The target is 60S ribosomal protein L33.

Target sequence: MPSEAGHRLYVKGRHLSYQRSRHTTRPATSLIKIEGVDNTEGANFYLGKKVAFVYRGQKEIRGTKIRVIWGKVTRPHGNSGVVRAKFTSPLPTKSFGASVRVMLYPSSI

Starting binder sequence: GEEDDDDEGLEDDDEEGREYNRIFRRVKRIAARVAARYPGMRAHAFRNSPNQALVVIDAPSESAEARRLKREIYRALRQYRRRMEIIVMFYAQ

Predicted starting complex, target first:
Amino acid sequence: MPSEAGHRLYVKGRHLSYQRSRHTTRPATSLIKIEGVDNTEGANFYLGKKVAFVYRGQKEIRGTKIRVIWGKVTRPHGNSGVVRAKFTSPLPTKSFGASVRVMLYPSSI
Amino acid sequence: GEEDDDDEGLEDDDEEGREYNRIFRRVKRIAARVAARYPGMRAHAFRNSPNQALVVIDAPSESAEARRLKREIYRALRQYRRRMEIIVMFYAQ
Repeated sequence: MPSEAGHRLYVKGRHLSYQRSRHTTRPATSLIKIEGVDNTEGANFYLGKKVAFVYRGQKEIRGTKIRVIWGKVTRPHGNSGVVRAKFTSPLPTKSFGASVRVMLYPSSI
Repeated sequence: GEEDDDDEGLEDDDEEGREYNRIFRRVKRIAARVAARYPGMRAHAFRNSPNQALVVIDAPSESAEARRLKREIYRALRQYRRRMEIIVMFYAQ
């Protein structure tokens, strides 16, 4: 968690990969490394939080090339602060290593 | 059936859902209108749930003018932030 006195509305994450399995790749479920989270306890805070992958597409649609793919953190992955997030459509393979934004609100408290 | 709306919140007889749809339409319009006063910049709104909206500023850089636009969008949307969580961000952040 950030330690500064101010408040944030989101934190950054990084799209690592799709969920595992050599026989079954689940492209709508991705592994996200959340900035500042180094263990499973920290990852549990983010369960249920919404995730936005914001990118620029090729065509202009409704006045913009900007697109958003929404997802939700579903569970911790491993012990190093990585989470699984299910997205409404698969994140592009070009987005491995790219930033995502994890919304802090609304909270599932 | 009208269940195929692309809105995360289903558009049914729920009065709360209808209110959020009205607010989001205003958020879209206001953000675009404020950004239109800034050459080379645009703002577009997206929604991930009935009560949360993301406004993305598309600007060449995070200049002082772009930061002013962000502040003006928050100010213009002040009355709606009581009912809807509105997050304004730059594309490149």

No laboratory measurements underlie these structures or binding outcomes; all are computed predictions.

Problem: Is the His44Lys variant expected to hold onto the target as well as the starting design does?

Solution: No, it is predicted to hold on far less well. His44, on the binder's first strand, rests against Thr64 in a target loop. With lysine there, the binder has no reliable modelled placement, so a long, positively charged side chain may be a poor fit beside this loop. The starting design remains the incumbent, the best so far and the basis for the next swap.

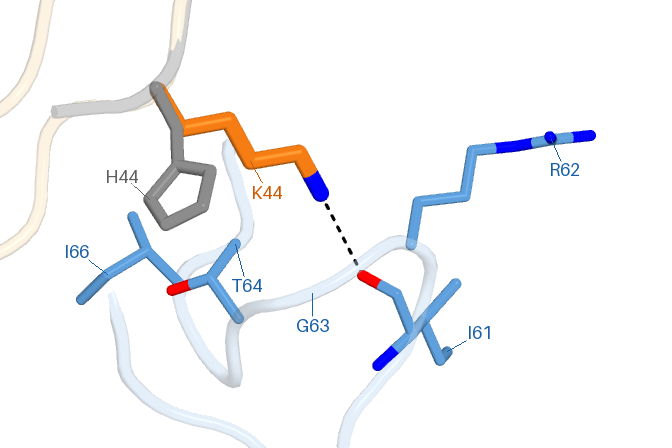
His44Lys is shown with the old side chain in gray, the new one in orange, and target residues Ile61, Arg62, Gly63, Thr64 and Ile66 in blue. Only one of the repeated predictions is pictured each time, with dashes for its possible hydrogen bonds; a bond that most other predictions lack is treated as absent in the text.

Problem: Is the Phe46Asp variant predicted to be the better binder here?

Solution: No, it is predicted to be much worse. Phe46, also on the first strand, lies against the target's Ile66 and Val68. Aspartate leaves the complex without a dependable arrangement, probably because a small, charged group cannot replace an aromatic ring on this hydrophobic patch.

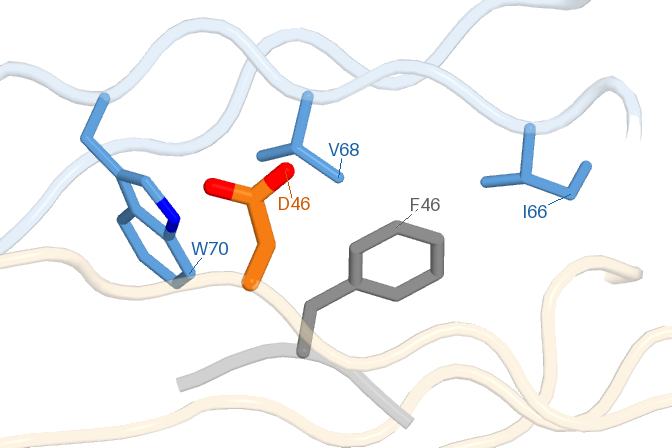
Phe46Asp is shown with target residues Ile66, Val68 and Trp70.

Problem: Briefly, what does Asp58Arg do to predicted binding?

Solution: It impairs it severely. Asp58, on the binder's second strand, forms a salt bridge with the target's Arg56 and touches its Ile66. The arginine variant finds no convincing fit. A likely cause is that an attractive pair of opposite charges becomes two neighboring positive ones.

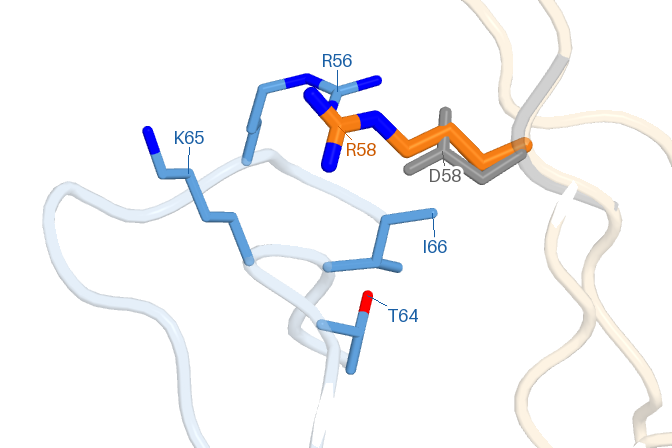
Asp58Arg is overlaid on the earlier design's pose, with target residues Arg56, Thr64, Lys65 and Ile66.

Problem: Would the Glu85Ser variant be a stronger or a weaker candidate for binding the target?

Solution: Neither; it is predicted to be about equivalent. Glu85, on the binder's third strand, leans on the target's Tyr105, and serine keeps that contact. The negative charge seems to contribute little here, and the incumbent stays.

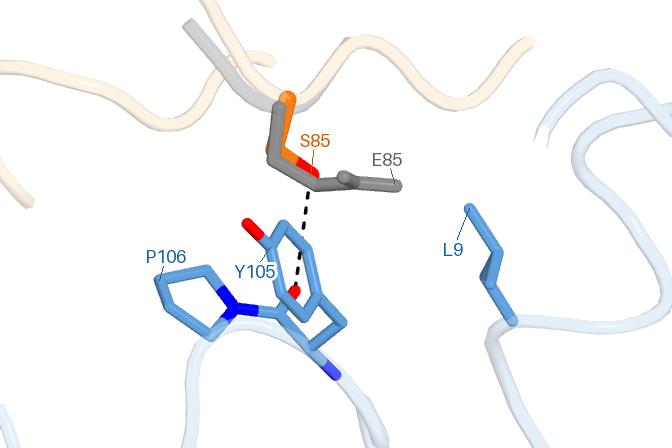
Glu85Ser is shown with target residues Leu9, Tyr105 and Pro106.

Problem: What happens to affinity for the target when His44Leu is introduced into the binder?

Solution: Predicted affinity falls sharply. Histidine sits against the target's Thr64, whereas leucine leaves the binder's position uncertain. Since leucine is neutral, added charge cannot be the only difficulty at this site. The shape or polarity of histidine may matter too.

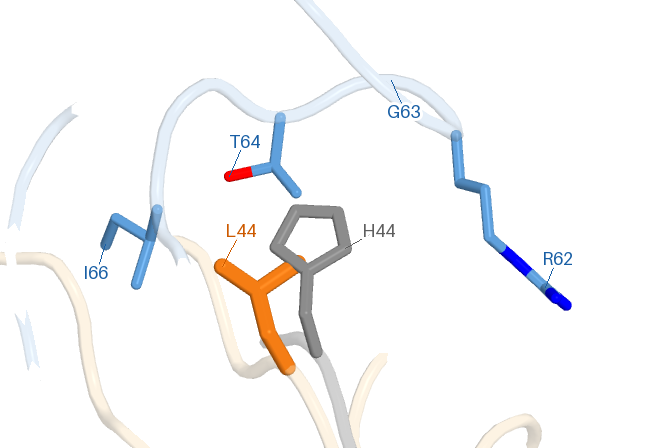
His44Leu is shown with target residues Arg62, Gly63, Thr64 and Ile66.

Problem: Weaker or stronger: the binder with Asp58Leu?

Solution: Far weaker, by prediction. Leucine could in principle suit the target's hydrophobic Ile66, but it cannot replace aspartate's salt bridge to the target's Arg56. No trustworthy bound arrangement emerges, which suggests that the charge pair matters more than extra nonpolar surface.

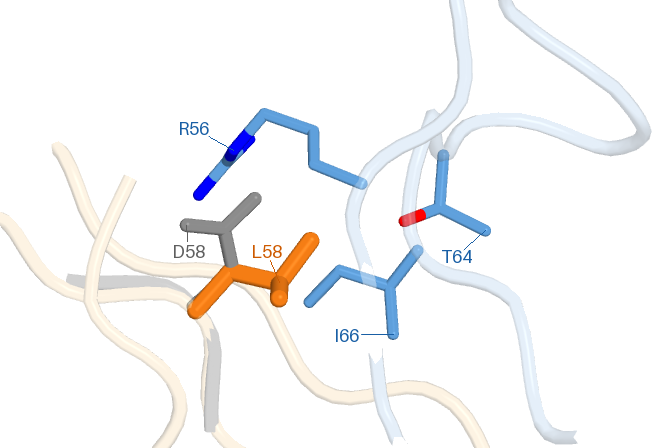
Asp58Leu is overlaid on the earlier design's pose, with target residues Arg56, Thr64 and Ile66.

Problem: Does the Asp58Gln variant hold onto the target as well as the incumbent does?

Solution: No, it is predicted to hold on less well. Glutamine can form hydrogen bonds but has no negative charge to offer the target's Arg56, and the binder's placement is again doubtful. The loss is smaller than with arginine or leucine, so polarity may be a partial substitute for the acid.

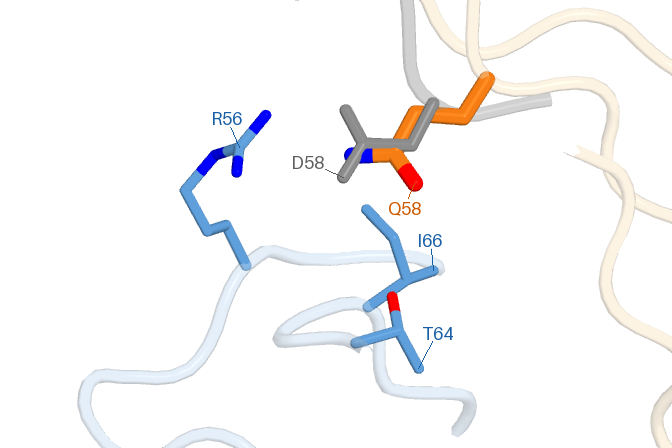
Asp58Gln is shown with target residues Arg56, Thr64 and Ile66.

Problem: Is the Glu85Lys variant predicted to be the better binder here?

Solution: No, it is predicted to be comparable. Lysine touches the target's Tyr105 as glutamate does, and the binder's Gln52 also comes against that ring. Removing and reversing the charge both make little difference, so position 85 appears indifferent to it. The starting design is still the incumbent.

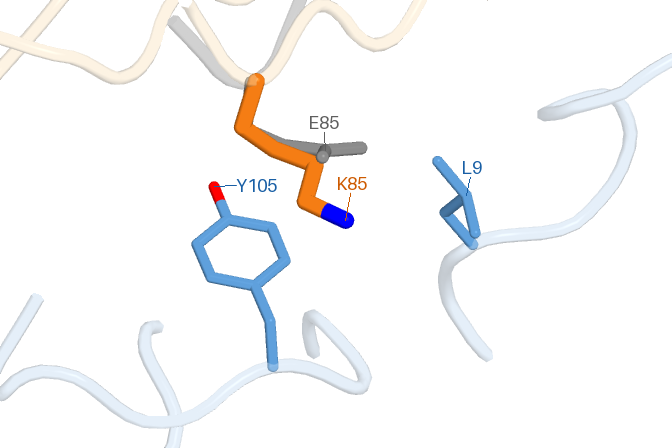
Glu85Lys is shown with target residues Leu9 and Tyr105.

Problem: Briefly, what does Gln52Met+Glu85Phe do to predicted binding?

Solution: It improves it, and this variant becomes the incumbent. On the binder's second strand, Gln52 only grazes the target's Lys50, Met103, Tyr105 and Pro106, whereas Met52 settles against its Trp70 and Pro106. The binder's Phe85 keeps the contact with the target's Tyr105 and adds Pro106. The binder also shifts, bringing its Met89 onto the target's Val54. Nonpolar side chains plausibly suit these target rings better than polar ones, but neither swap can be credited alone.

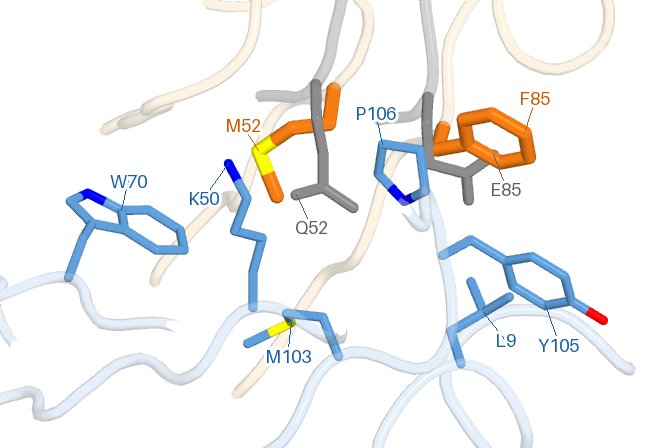
Gln52Met+Glu85Phe is shown with target residues Leu9, Lys50, Trp70, Met103, Tyr105 and Pro106.

Problem: Would His44Lys make the new incumbent a stronger or a weaker candidate for binding?

Solution: Much weaker, the prediction suggests. In the incumbent, His44 touches the target's Thr64 and hydrogen-bonds to the backbone of its Gly63. Lysine keeps the Thr64 contact but bonds to the target backbone at Ile61 and Ile66 instead, and the binder moves. Its Phe46, Asn48 and Met52 gain contacts with the target's Arg67, Lys50 and Met103, respectively, while its Met89 leaves the target's Val54. Lysine may pull the binder into a poorer alignment, though these contacts do not clearly explain so large a loss.

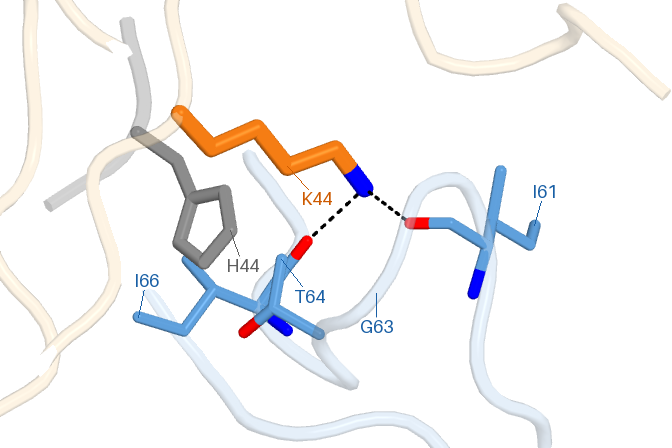
His44Lys is shown with target residues Ile61, Gly63, Thr64 and Ile66.

Problem: What happens to affinity when His44Ser is introduced into the binder?

Solution: Predicted affinity holds about steady, and the incumbent keeps histidine. Serine still touches the target's Thr64 but lacks the hydrogen bond to its Gly63, so neither that bond nor the ring seems essential. Taken with lysine and leucine, this suggests that the site prefers a compact, polar side chain without a fixed charge.

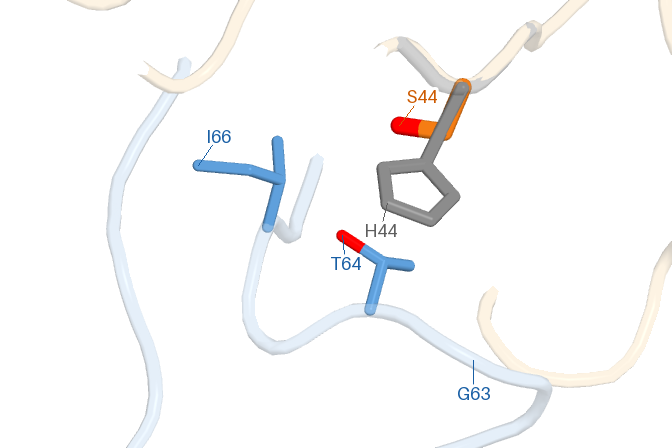
His44Ser is shown with target residues Gly63, Thr64 and Ile66.

Problem: Weaker or stronger: the binder with Asp14Ser?

Solution: Neither, as modelled. Position 14 lies in a binder loop and makes no lasting contact with the target as either aspartate or serine, which probably explains the indifference. The swap is not carried forward.

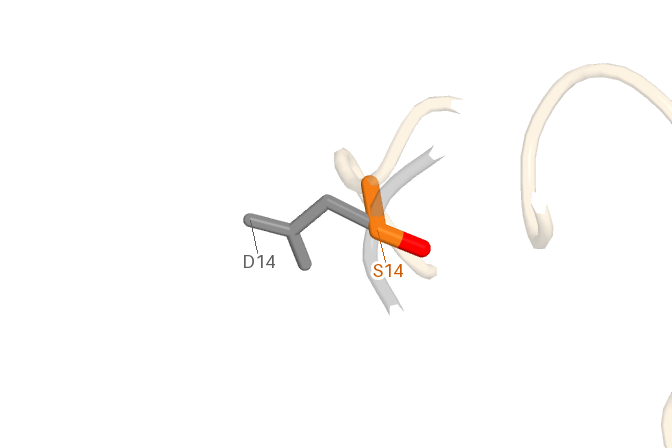
Asp14Ser is shown with no target residue near enough to draw.

Problem: Does the Asn51Leu variant hold onto the target as well as the incumbent does?

Solution: No, its predicted hold is weaker. Asn51, in the loop just before the binder's second strand, rests on the target's Pro106, while leucine finds no consistent partner. The binder shifts, and its Met52 meets the target's Lys50, apparently without making up the loss. Asparagine often suits tight turns, so leucine may also disturb the loop's shape.

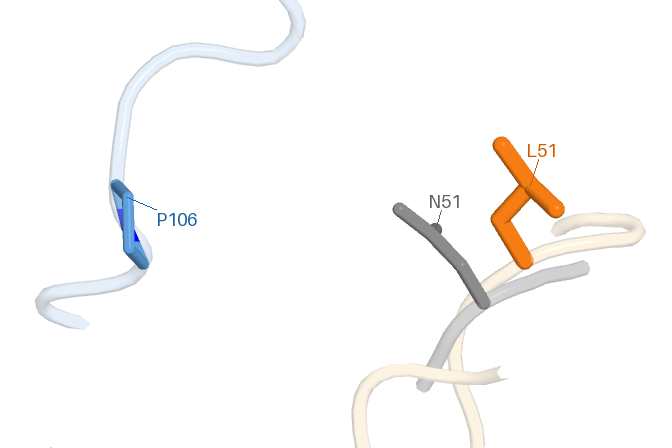
Asn51Leu is shown with target residue Pro106.

Problem: Is the Phe90Ile variant predicted to be the better binder here?

Solution: Yes, it is predicted to be better, and the swap joins the incumbent. Phe90, on the binder's third strand, only brushes the target's Arg101, whereas Ile90 hydrogen-bonds to it through the binder's backbone. Meanwhile, the binder's Ile87 loses touch with the target's Leu9. The side chain's effect is probably indirect: isoleucine, branched close to the backbone, favors strand geometry and may help position that bond.

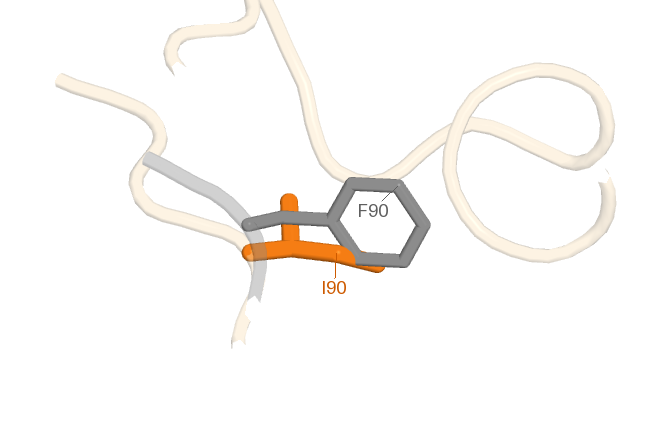
Phe90Ile is shown with no target residue near enough to draw.

Problem: Briefly, what does Arg42Lys do to predicted binding?

Solution: It has essentially no effect, and arginine stays. Arg42, on the binder's first strand, makes a salt bridge with the target's Glu60 and a hydrogen bond to the backbone of its Gly63. Lysine scarcely reaches either, while the binder's Asn48 gains a contact with the target's Lys50. That gain may compensate, or this salt bridge may simply matter less than the one made by the binder's Asp58.

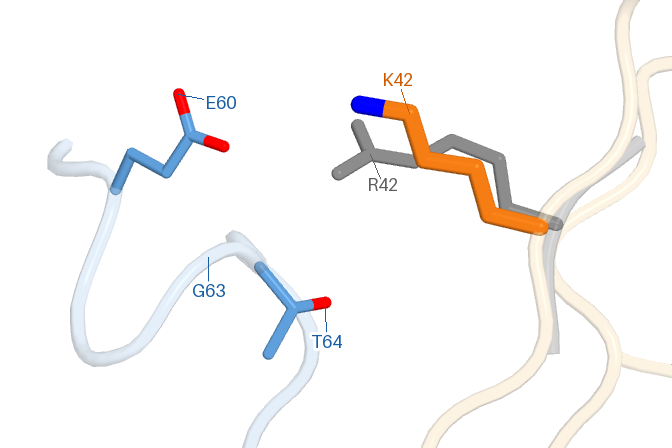
Arg42Lys is shown with target residues Glu60, Gly63 and Thr64.

Problem: Would the Val88Lys variant be a stronger or a weaker candidate for binding the target?

Solution: Far weaker, according to the prediction. Val88, on the binder's third strand, makes only glancing contact with the target's Tyr10, yet with lysine no credible complex forms. So faint a contact does not explain the result. Valine may instead support the binder's own fold, which a long, charged side chain could upset.

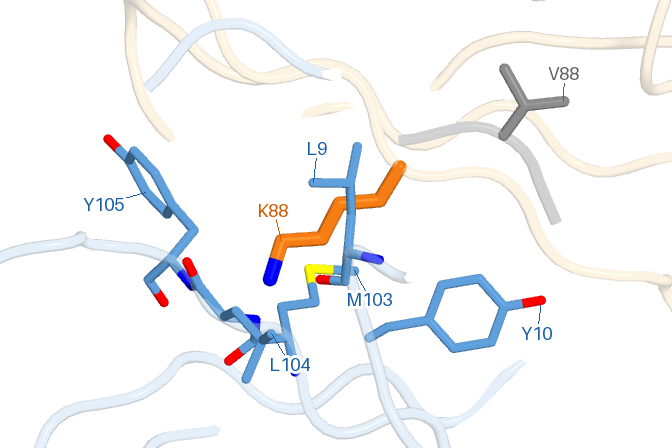
Val88Lys is overlaid on the earlier design's pose, with target residues Leu9, Tyr10, Met103, Leu104 and Tyr105.

Problem: What happens to affinity when Ile87Ala is introduced into the binder?

Solution: Predicted affinity rises, making this variant the incumbent. Ile87, on the third strand, presses against the target's Tyr10 and Met103, whereas alanine only skims them and the nearby Leu9. The binder's Phe85 now reaches the target's Met103. Trimming one side chain may leave room for a neighboring ring to fit more closely.

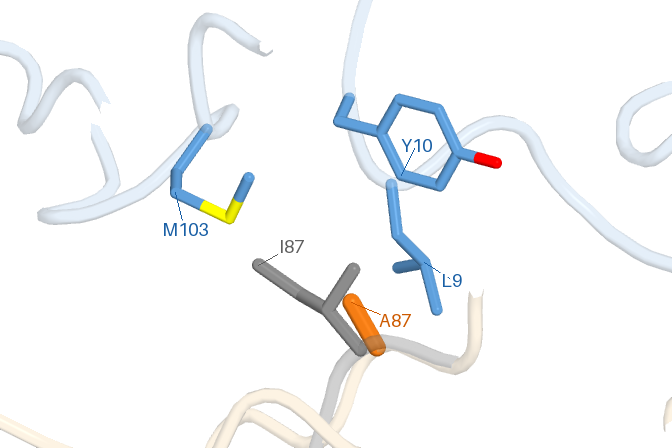
Ile87Ala is shown with target residues Leu9, Tyr10 and Met103.

Problem: Weaker or stronger: the binder with Asp6Leu?

Solution: Neither; computed binding is about the same. Position 6 lies in the acidic loop near the binder's amino terminus, and neither side chain engages the target consistently. A hydrophobic group seems to add nothing without a partner, and the incumbent stands.

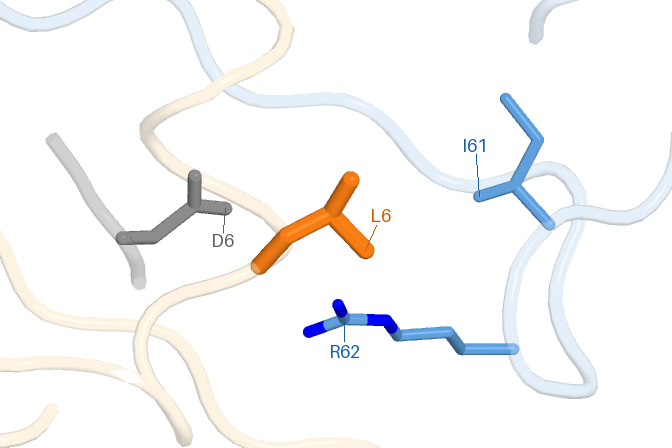
Asp6Leu is shown with the old binder overlaid on the new pose, alongside target residues Ile61 and Arg62.

The best design overall carries Gln52Met+Glu85Phe+Ile87Ala+Phe90Ile and is predicted to bind far better than the start, with a confidently modelled interface.

Final binder sequence: GEEDDDDEGLEDDDEEGREYNRIFRRVKRIAARVAARYPGMRAHAFRNSPNMALVVIDAPSESAEARRLKREIYRALRQYRRRMFIAVMIYAQ

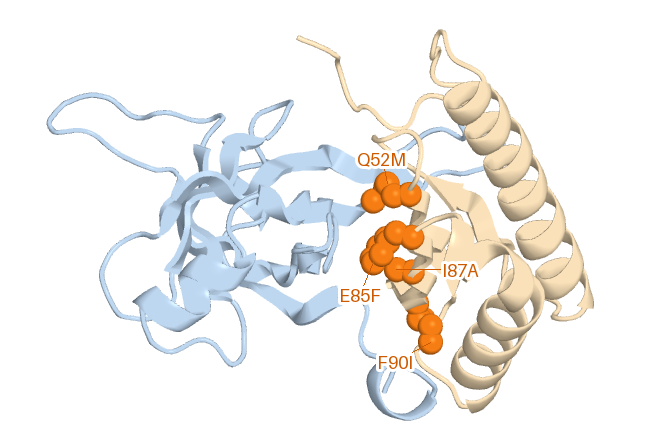
The whole final complex is shown with the target in pale blue, the binder in pale orange, and side chains that differ from the start as orange spheres.

For this target, the predictions favor a binder whose strands present a largely hydrophobic face with a well-placed acid. The binder's Phe46 covers the target's Ile66 and Val68, and its Asp58 pairs with the target's Arg56. The binder's Leu54, Val56, Met89 and Tyr91 extend that face across the target's strands, although no swap tests them.

Around the target's Trp70, Met103 and Tyr105, the predictions favor methionine at binder position 52 together with phenylalanine at 85, and a small side chain at 87. In the final complex, that phenylalanine touches the target's Leu9, Met103, Leu104 and Tyr105. Elsewhere on the binder, they favor strand-forming valine at 88 and isoleucine at 90, histidine or serine at 44, and asparagine at 51, which ends up hydrogen-bonded to the target's Tyr105. Binder position 42 accepts arginine or lysine, and the swaps at 6 and 14 make little difference.

The binder changes to avoid, by these predictions, are losing the acid at 58, putting aspartate at 46, lysine or leucine at 44, leucine at 51, and lysine at 88.